# A nanobody against a PRC-barrel domain protein

The starting design is a nanobody that rests all three of its CDR loops, and part of its framework, against a PRC-barrel domain-containing protein from Bacteria division Kazan-3B-28. The structures and binding effects here are computed, not measured, and may be mistaken.

Target: MLKAISEVVGSRLVDLDKSQTIGEVVNWVVNPDDRRLSAVVVRVAGLFGKTMVVTTTDIIEYGPRMVVVKNQLSVVAPEEVAGMPKLLRSKFRLIGGRVETKSGRSLGQIEDIMFETTDSSLQKFYVKPSLLGLATRPDVIIGIDKVVRIEPRRIIVNDETGEPIAPAQTVTARV

Starting nanobody: QVQLQESGGGLVQPGGSLRLSCAASGTSFSIYILGWYRQAPGKERELVASILFSGSTYYAESVEGRFTISRDNVKNTLYLQMNSLKPEDTAMYYCRDGFTESWGQGTQVTVSS

Predicted complex (target, then binder):
């Protein structure tokens, strides 16, 4: 199933065993090399701002406004996950990041990202053109197959990318 | 403000079956996570079964293969079909809506010869 990353941030973190909220998703971690979500960053009551993560392999389900894990043992310090501290230090912030072609043409800014919940792979980028008065232009939808490289504040796409998707598609569907 | 009411408990012989129901009123069940829990005297309340947003089900090891959780969205009702009941299944059974974090009042299941 496809899910928007914007729907994951702010979700409750729910413990399946007790059917109880144990925290909140406050961010997400991407691996730019395999183009997958690696983890969500969570805030857990009583940990006083410590950074904690849940790896996507420990997520049972992404529900509306919920992320479900087996129990509190799924919440770990980043140091307990190989490579996680390095990914966190990269400070990826793709939402609001730039979309540019290899030749340097700007396509706008990333508004949202769709991922596949079964394997955590990034699938689609919803891109809003950055020019003033663009409220009347549809979002551009860019498939992951058009992406050359993912960088902390931008994605680089093939030069032929950026032809608008038919306008009706961007108003009613995020699939 | 969801109000949950369990029913269908009772006294049954080992090997018997019961079907528990949980009706939601005031508002509908949330669409997120619903569950059945049980508490025997002197023990902590424990998860028996859950049904998630996707319809995926999850069971405690002690009841797997014997119990079945289901929901009827038209009737706004959660069910637990309990087969091959054992004396160890004797407990108060509670319905829970995991999003609103609401509990029902419970229904007693007693399995004895």
């Amino acid at each position: 199933m496809l899910k928007a990353i914007s729907e994951v941030v702010g979700s409750r973190l729910v413990d399946l065993d007790k059917s109880q909220t144990i925290g909140e998703v406050v961010n997400w971690v991407v691996n730019p090399d395999d183009r997958r979500l690696s983890a969500v960053v969570v805030r857990v009551a009583g940990l006083f701002g410590k950074t904690m993560v849940v790896t996507t392999t420990d997520i049972i389900e992404y529900g509306p406004r919920m992320v479900v894990v087996k129990n509190q043992l799924s919440v770990v310090a980043p140091e307990e996950v190989a490579g996680m501290p390095k990914l966190l230090r990269s400070k990826f912030r793709l939402i609001g990041g730039r979309v540019e072609t290899k030749s340097g043409r700007s396509l706008g800014q990333i508004e949202d990202i769709m991922f596949e919940t079964t394997d955590s792979s990034l699938q689609k980028f919803y891109v809003k053109p950055s020019l003033l008065g663009l409220a009347t232009r549809p979002d551009v939808i860019i498939g992951i197959d058009k992406v050359v490289r993912i960088e902390p504040r931008r994605i680089i796409v093939n030069d032929e990318t950026g032809e608008p998707i038919a306008p009706a598609q961007t108003v009613t569907a995020r699939v | 403000q969801v109000q949950l009411q369990e029913s269908g408990g009772g006294l049954v012989q080992p090997g018997g079956s019961l079907r528990l129901s949980c009706a939601a009123s005031g508002t509908s069940f949330s669409i997120y996570i619903l569950g059945w829990y049980r508490q025997a005297p002197g023990k902590e309340r424990e998860l028996v079964a859950s049904i998630l947003f996707s319809g995926s089900t999850y069971y405690a090891e002690s009841v797997e293969g014997r119990f079945t959780i289901s929901r009827d969205n038209v009737k706004n009702t959660l069910y637990l079909q309990m087969n091959s009941l054992k004396p160890e299944d004797t407990a108060m059974y509670y319905c829970r809506d995991g999003f609103t974090e609401s509990w029902g009042q419970g229904t007693q299941v007693t399995v004895s010869s």

Residues are numbered sequentially along each chain, not by an antibody scheme. The binder's CDR2 lies along a target strand, where Phe53 and Ser54 hydrogen bond to Glu61. In CDR3, Phe99 and Glu101 meet the target's Arg12, while Arg96 joins the framework's Tyr37 at the target's Ser19. The binder's Ile33 touches the target's Met66, and its Tyr58 touches the target's Leu16.

Each trial mutates the working design, meaning the best binder so far, and is judged against it.

## The loops facing the target's Arg12 and Pro64

Suppose we change isoleucine 31 to leucine and glycine 98 to alanine: what happens to binding? It is predicted to increase, and this becomes the working design. Position 31, in CDR1, gives up a faint contact with the target's Pro64. In CDR3, Ala98 rests on the target's Met66 and makes a backbone hydrogen bond to Arg12, as Phe99 loses its own. A methyl group may both fill space and steady the loop, though the mutations share the credit.

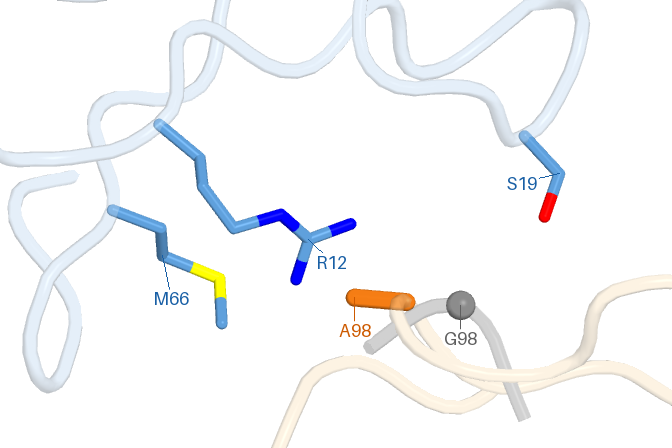
Glycine 98 to alanine near the target's Arg12, Ser19 and Met66, with the old side chain gray, the new one orange and target residues blue. In every panel, a dashed line is a polar contact in that particular model; a bond that most other predictions lack is treated as absent in the text.

Can we change phenylalanine 53 to histidine and alanine 98 to glycine without losing binding? No, predicted binding drops. His53 still touches the target's Pro64 and makes a backbone hydrogen bond to Glu61, but Gly98 loses hold of the target's Arg12 and Met66. Either the more polar ring or the missing methyl could be responsible.

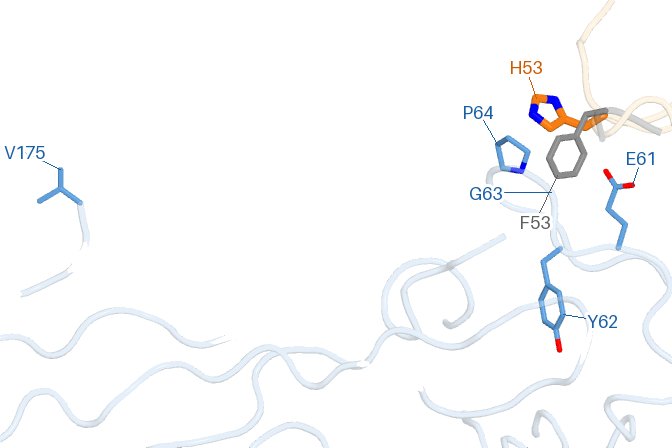
Phenylalanine 53 to histidine, with the target's Glu61, Tyr62, Gly63, Pro64 and Val175.

What would you expect from tyrosine 32 to histidine with phenylalanine 99 to glutamine? Expect stronger binding, probably; both mutations are carried forward. Tyr32 lay against the target's Pro64 and Met66, whereas His32 makes no lasting contact. Gln99 keeps the Met66 contact and adds hydrogen bonds, to the target's Arg12 through its own backbone and to the backbone of Pro64. An amide can satisfy exposed backbone as a phenyl ring cannot, which may explain part of the gain.

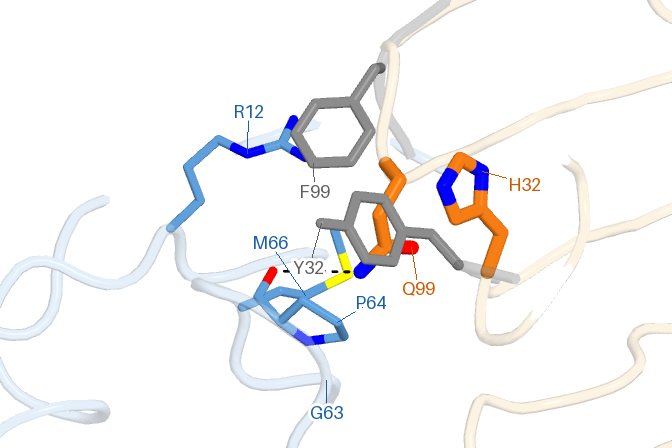
Phenylalanine 99 to glutamine and tyrosine 32 to histidine, with the old binder laid onto the new pose beside the target's Arg12, Gly63, Pro64 and Met66.

## CDR2 at the target's Glu61 strand, and CDR3 alongside

Should phenylalanine 53 to arginine count as a gain of binding? No, it is predicted to lose binding. Arg53 keeps the backbone hydrogen bond and the contacts with the target's Glu61, Gly63 and Pro64, but no longer reaches Met1 and forms no salt bridge. CDR3 also loses hydrogen bonds to the target's Arg12 and Thr21. A flat, nonpolar ring seems to suit this surface better than a flexible, charged chain.

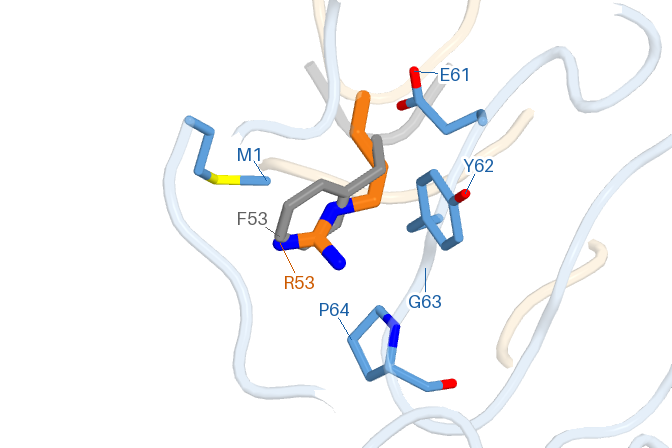
Phenylalanine 53 to arginine, with the target's Met1 and Glu61 through Pro64.

If we change leucine 52 to proline and alanine 98 to valine, do we lose affinity? Yes, modelled affinity falls. Pro52 still touches the target's Glu61, and Val98 keeps the contacts with Arg12 and Met66, so neither site explains the result. Proline may strain CDR2, or the branched valine may crowd CDR3.

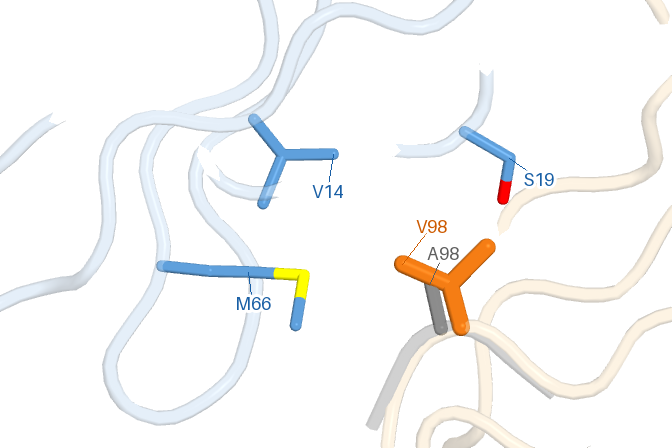
Alanine 98 to valine, with the target's Val14, Ser19 and Met66.

Which binds more tightly, the working design or a variant with phenylalanine 53 to leucine and glutamate 101 to leucine? The working design does, by prediction. Leu53 keeps most of the ring's contacts but misses the target's Met1. Leu101 still lies against the target's Arg12, yet cannot form the glutamate's salt bridge there or its hydrogen bond to Thr21. Losing that charge pair is a plausible cost, though it is not tested alone.

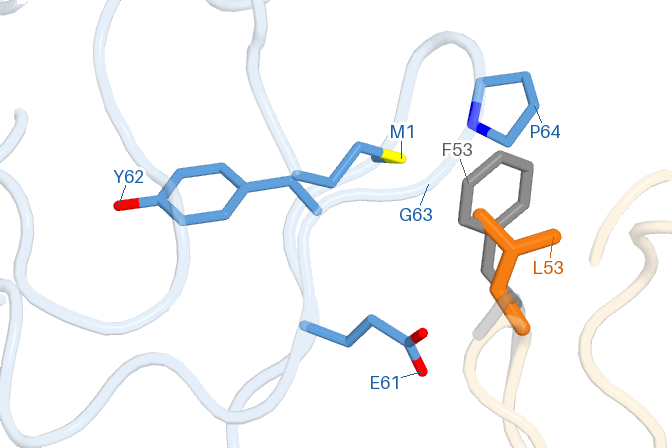
Phenylalanine 53 to leucine, with the target's Met1 and Glu61 through Pro64.

What happens if we introduce phenylalanine 53 to arginine along with arginine 96 to histidine? Predicted binding decreases sharply. The complex cannot be modelled with confidence, so there are no new contacts to read. Arg53 alone costs less, which suggests that His96 adds to the damage, perhaps by being too short to reproduce the arginine's hydrogen bonds with the target's Ser19.

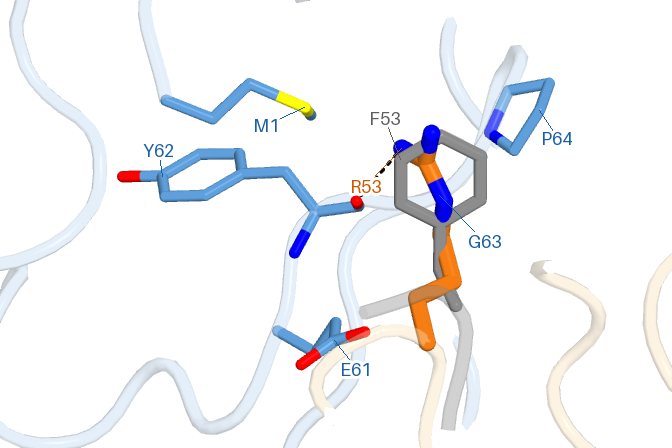
Phenylalanine 53 to arginine, with the target's Met1, Glu61, Tyr62, Gly63 and Pro64.

Could we order serine 54 to arginine with alanine 98 to histidine and keep our binding? No, binding is expected to drop. Arg54 reaches the target's Met1 and keeps the backbone hydrogen bond to Glu61, but the bond from the serine's hydroxyl is gone. His98 now presses on the target's Ser19, and the binder's Arg96 stops packing there. Both sites may prefer small residues.

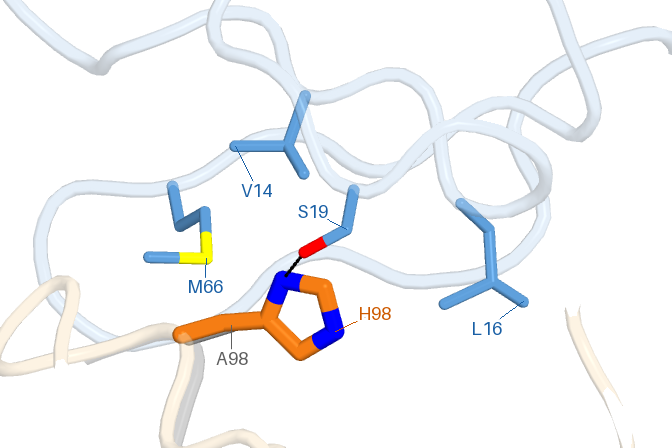
Alanine 98 to histidine, with the target's Val14, Leu16, Ser19 and Met66.

What should we expect from phenylalanine 53 to asparagine with glutamine 99 to phenylalanine? Much weaker binding is likely. Asn53 retains only the backbone hydrogen bond to the target's Glu61, losing all the ring's packing. Phe99 touches the target's Pro64 and Met66 but makes none of the glutamine's hydrogen bonds. Ring and amide have traded places, and each may now face a surface that suits the other.

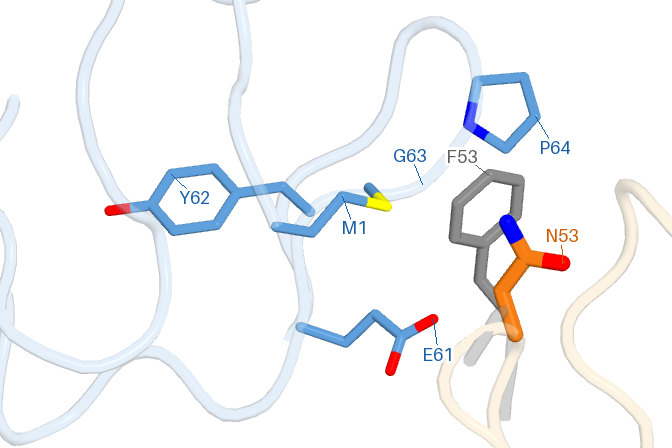
Phenylalanine 53 to asparagine, with the target's Met1 and Glu61 through Pro64.

## The flanks of CDR2, and CDR3 near the target's Ser19

Is threonine 57 to alanine a gain-of-binding mutation? No, it is predicted to be neutral, and the working design keeps Thr57. Neither side chain makes a lasting contact with the target, so trimming this CDR2 position probably leaves the interface as it is.

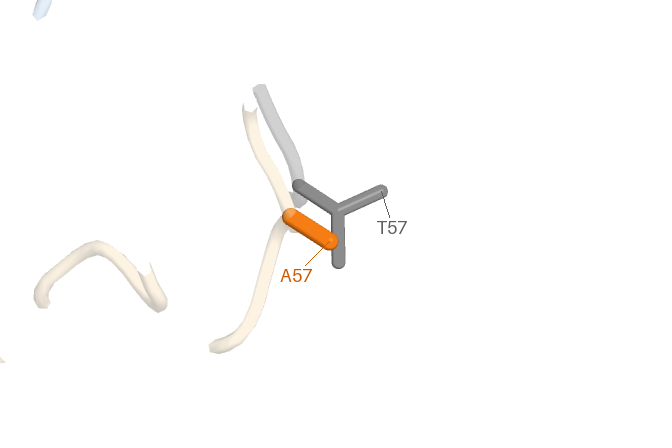
Threonine 57 to alanine, with no target residue close enough to be drawn.

Do we lose affinity with tyrosine 58 to aspartate? Yes, computed affinity falls a long way. Asp58 still touches the target's Leu16 and replaces the tyrosine's hydrogen bond to Lys70 with a salt bridge, which looks attractive. But a carboxylate beside a leucine may pay more for shedding water than the salt bridge returns. Across the interface, the binder's Ala98 also leaves the target's Met66.

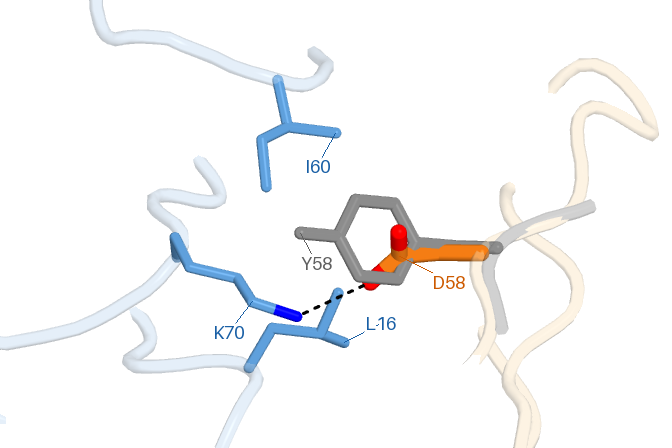
Tyrosine 58 to aspartate, with the target's Leu16, Ile60 and Lys70.

Now compare serine 50 to valine plus tyrosine 58 to aspartate with the working design: which binds more tightly? Neither; they look equivalent in the prediction, and the working design stays. Val50 packs against the target's Leu16, which the serine only grazed, while Asp58 no longer holds any target contact. The valine thus offsets the aspartate's large penalty, perhaps by giving Leu16 a nonpolar partner and letting the charge stay in water.

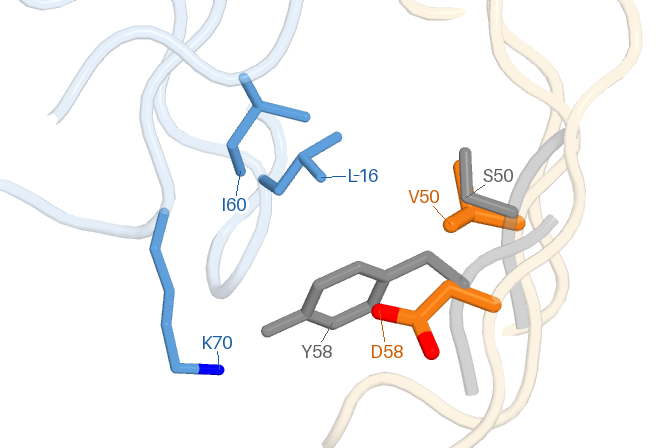
Tyrosine 58 to aspartate and serine 50 to valine, with the target's Leu16, Ile60 and Lys70.

Suppose we introduce alanine 98 to glycine and glutamine 99 to phenylalanine: what happens? Predicted binding decreases. Both positions keep their backbone hydrogen bonds to the target's Arg12. However, Gly98 cannot reach the target's Met66, and Phe99 loses the hydrogen bond to the backbone of Pro64. Either loss could contribute, as could the extra flexibility of glycine.

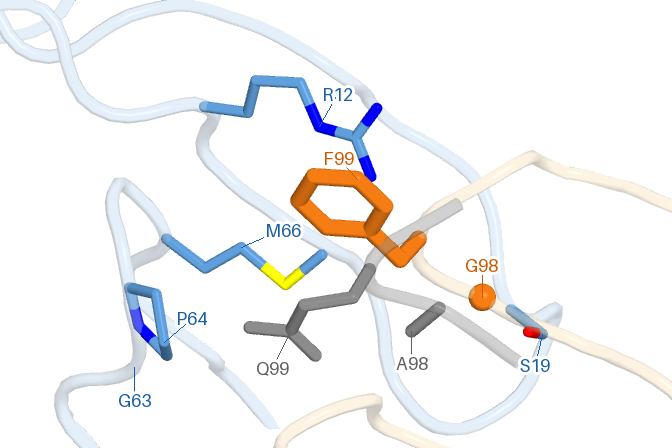
Glutamine 99 to phenylalanine and alanine 98 to glycine, with the target's Arg12, Ser19, Gly63, Pro64 and Met66.

Can we make tyrosine 58 to glutamine without worrying about binding? Yes, predicted binding holds steady, though the mutation is not adopted. Gln58 stays against the target's Leu16 and drops the hydrogen bond to Lys70. Neither the ring nor that bond seems essential, so the trouble with aspartate more likely lies in its charge or short reach.

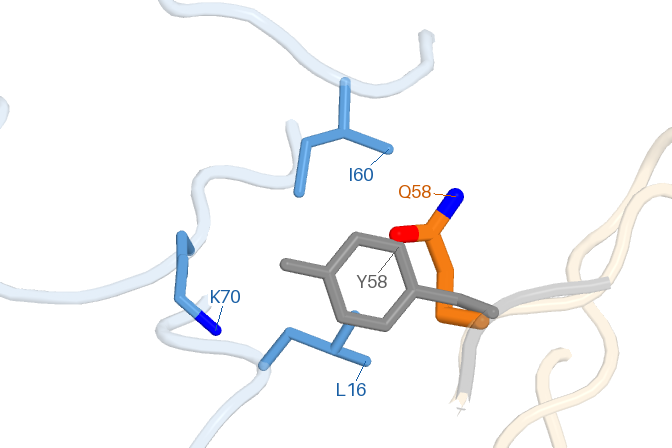
Tyrosine 58 to glutamine, with the target's Leu16, Ile60 and Lys70.

What would you expect from serine 50 to asparagine with arginine 96 to lysine? Weaker binding, most likely. Asn50 contacts the target's Leu16, but sets a polar group against a nonpolar one. Lys96 keeps the positive charge and the hydrogen bond to the backbone of the target's Ser19, while losing the bond to its side chain. Arginine's broad tip may matter here, although Asn50 could share the blame.

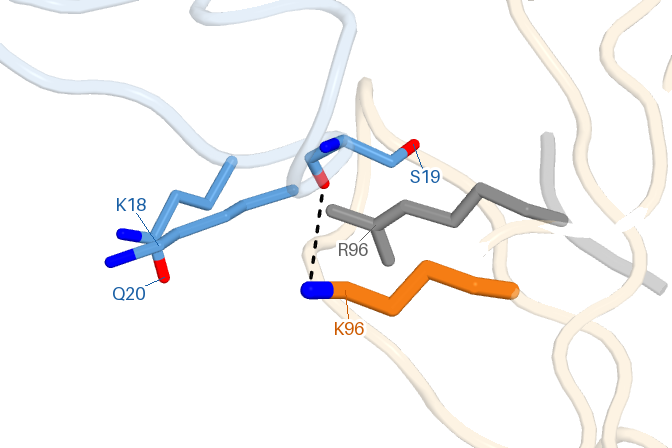
Arginine 96 to lysine, with the target's Lys18, Ser19 and Gln20.

## The surface around the target's Pro64 and Met66

Does phenylalanine 53 to arginine with glutamine 99 to phenylalanine gain binding? No, the predicted loss is large. Arg53 keeps its backbone hydrogen bond to the target's Glu61 but packs only against Pro64, and Phe99 cannot hydrogen bond to the backbone of that proline. The pair fares worse than Arg53 alone, which supports a contribution from Gln99.

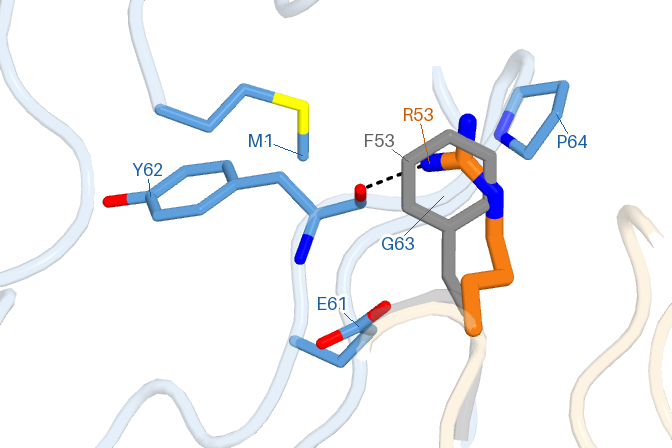
Phenylalanine 53 to arginine, beside the target's Met1 and Glu61 through Pro64.

If we change isoleucine 33 to leucine, do we lose affinity? No, we gain a great deal in the prediction, and this becomes the working design. In CDR1, Ile33 touched only the target's Met66, whereas Leu33 spans Leu16, Met66 and Val68. The binder's Phe53 leaves the target's Met1 for Met66 and Val68, and Ser50 settles against Leu16, though Ala98 slips off Met66. Leucine is the same size as isoleucine but branches farther from the backbone, which probably fits this hydrophobic patch better.

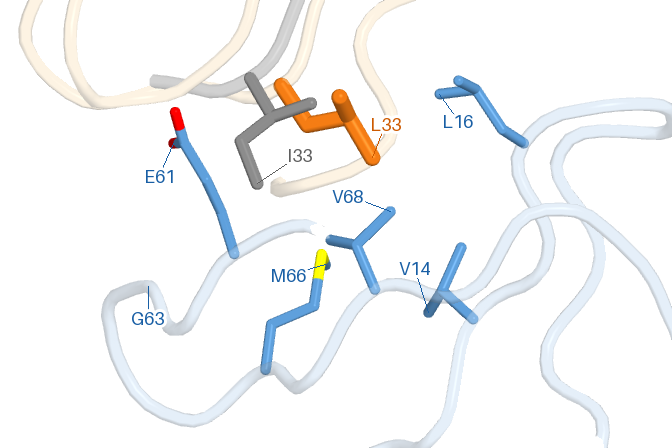
Isoleucine 33 to leucine, with the target's Val14, Leu16, Glu61, Gly63, Met66 and Val68.

## What this target wants

The best design overall carries Leu31, His32, Leu33, Ala98 and Gln99. It is predicted to bind far better than the start, and its interface is modelled with confidence.

Final nanobody: QVQLQESGGGLVQPGGSLRLSCAASGTSFSLHLLGWYRQAPGKERELVASILFSGSTYYAESVEGRFTISRDNVKNTLYLQMNSLKPEDTAMYYCRDAQTESWGQGTQVTVSS

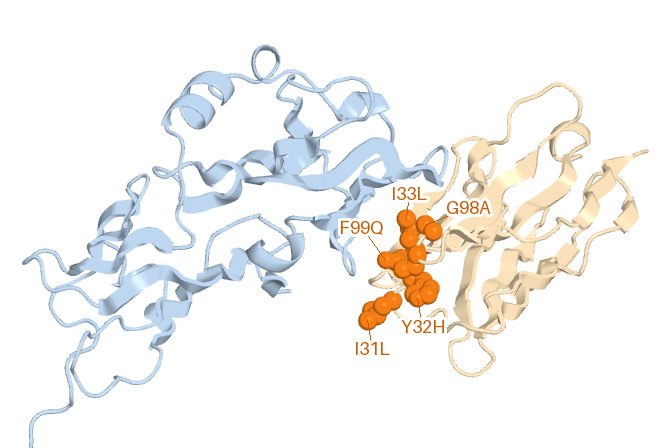
The final complex, with the target pale blue, the binder pale orange and side chains that differ from the start as orange spheres.

The predictions favor a nonpolar center covering the target's Leu16, Met66 and Val68. Leucine at binder position 33 and phenylalanine at 53 supply it, and each was tested by a single mutation. The binder's Leu47, Ser50 and Tyr58 surround the target's Leu16. Position 58 accepts neutral glutamine, and position 57 tolerates alanine.

Around that center, the predictions favor well-placed polar partners: the binder's Ser54 for the target's Glu61, Arg96 for Ser19, Gln99 for the backbone of Pro64, and Glu101 for Arg12. Alanine appears the best fit of those tried at position 98. These preferences are less certain because they come from paired mutations.

The predictions argue against arginine at 53 and against aspartate at 58 unless valine at 50 accompanies it. More tentatively, they disfavor other replacements for Phe53 or Arg96, proline at 52, glycine or bulk at 98, and phenylalanine at 99. On this target, they favor a close nonpolar fit over an added charge, even one that makes a salt bridge.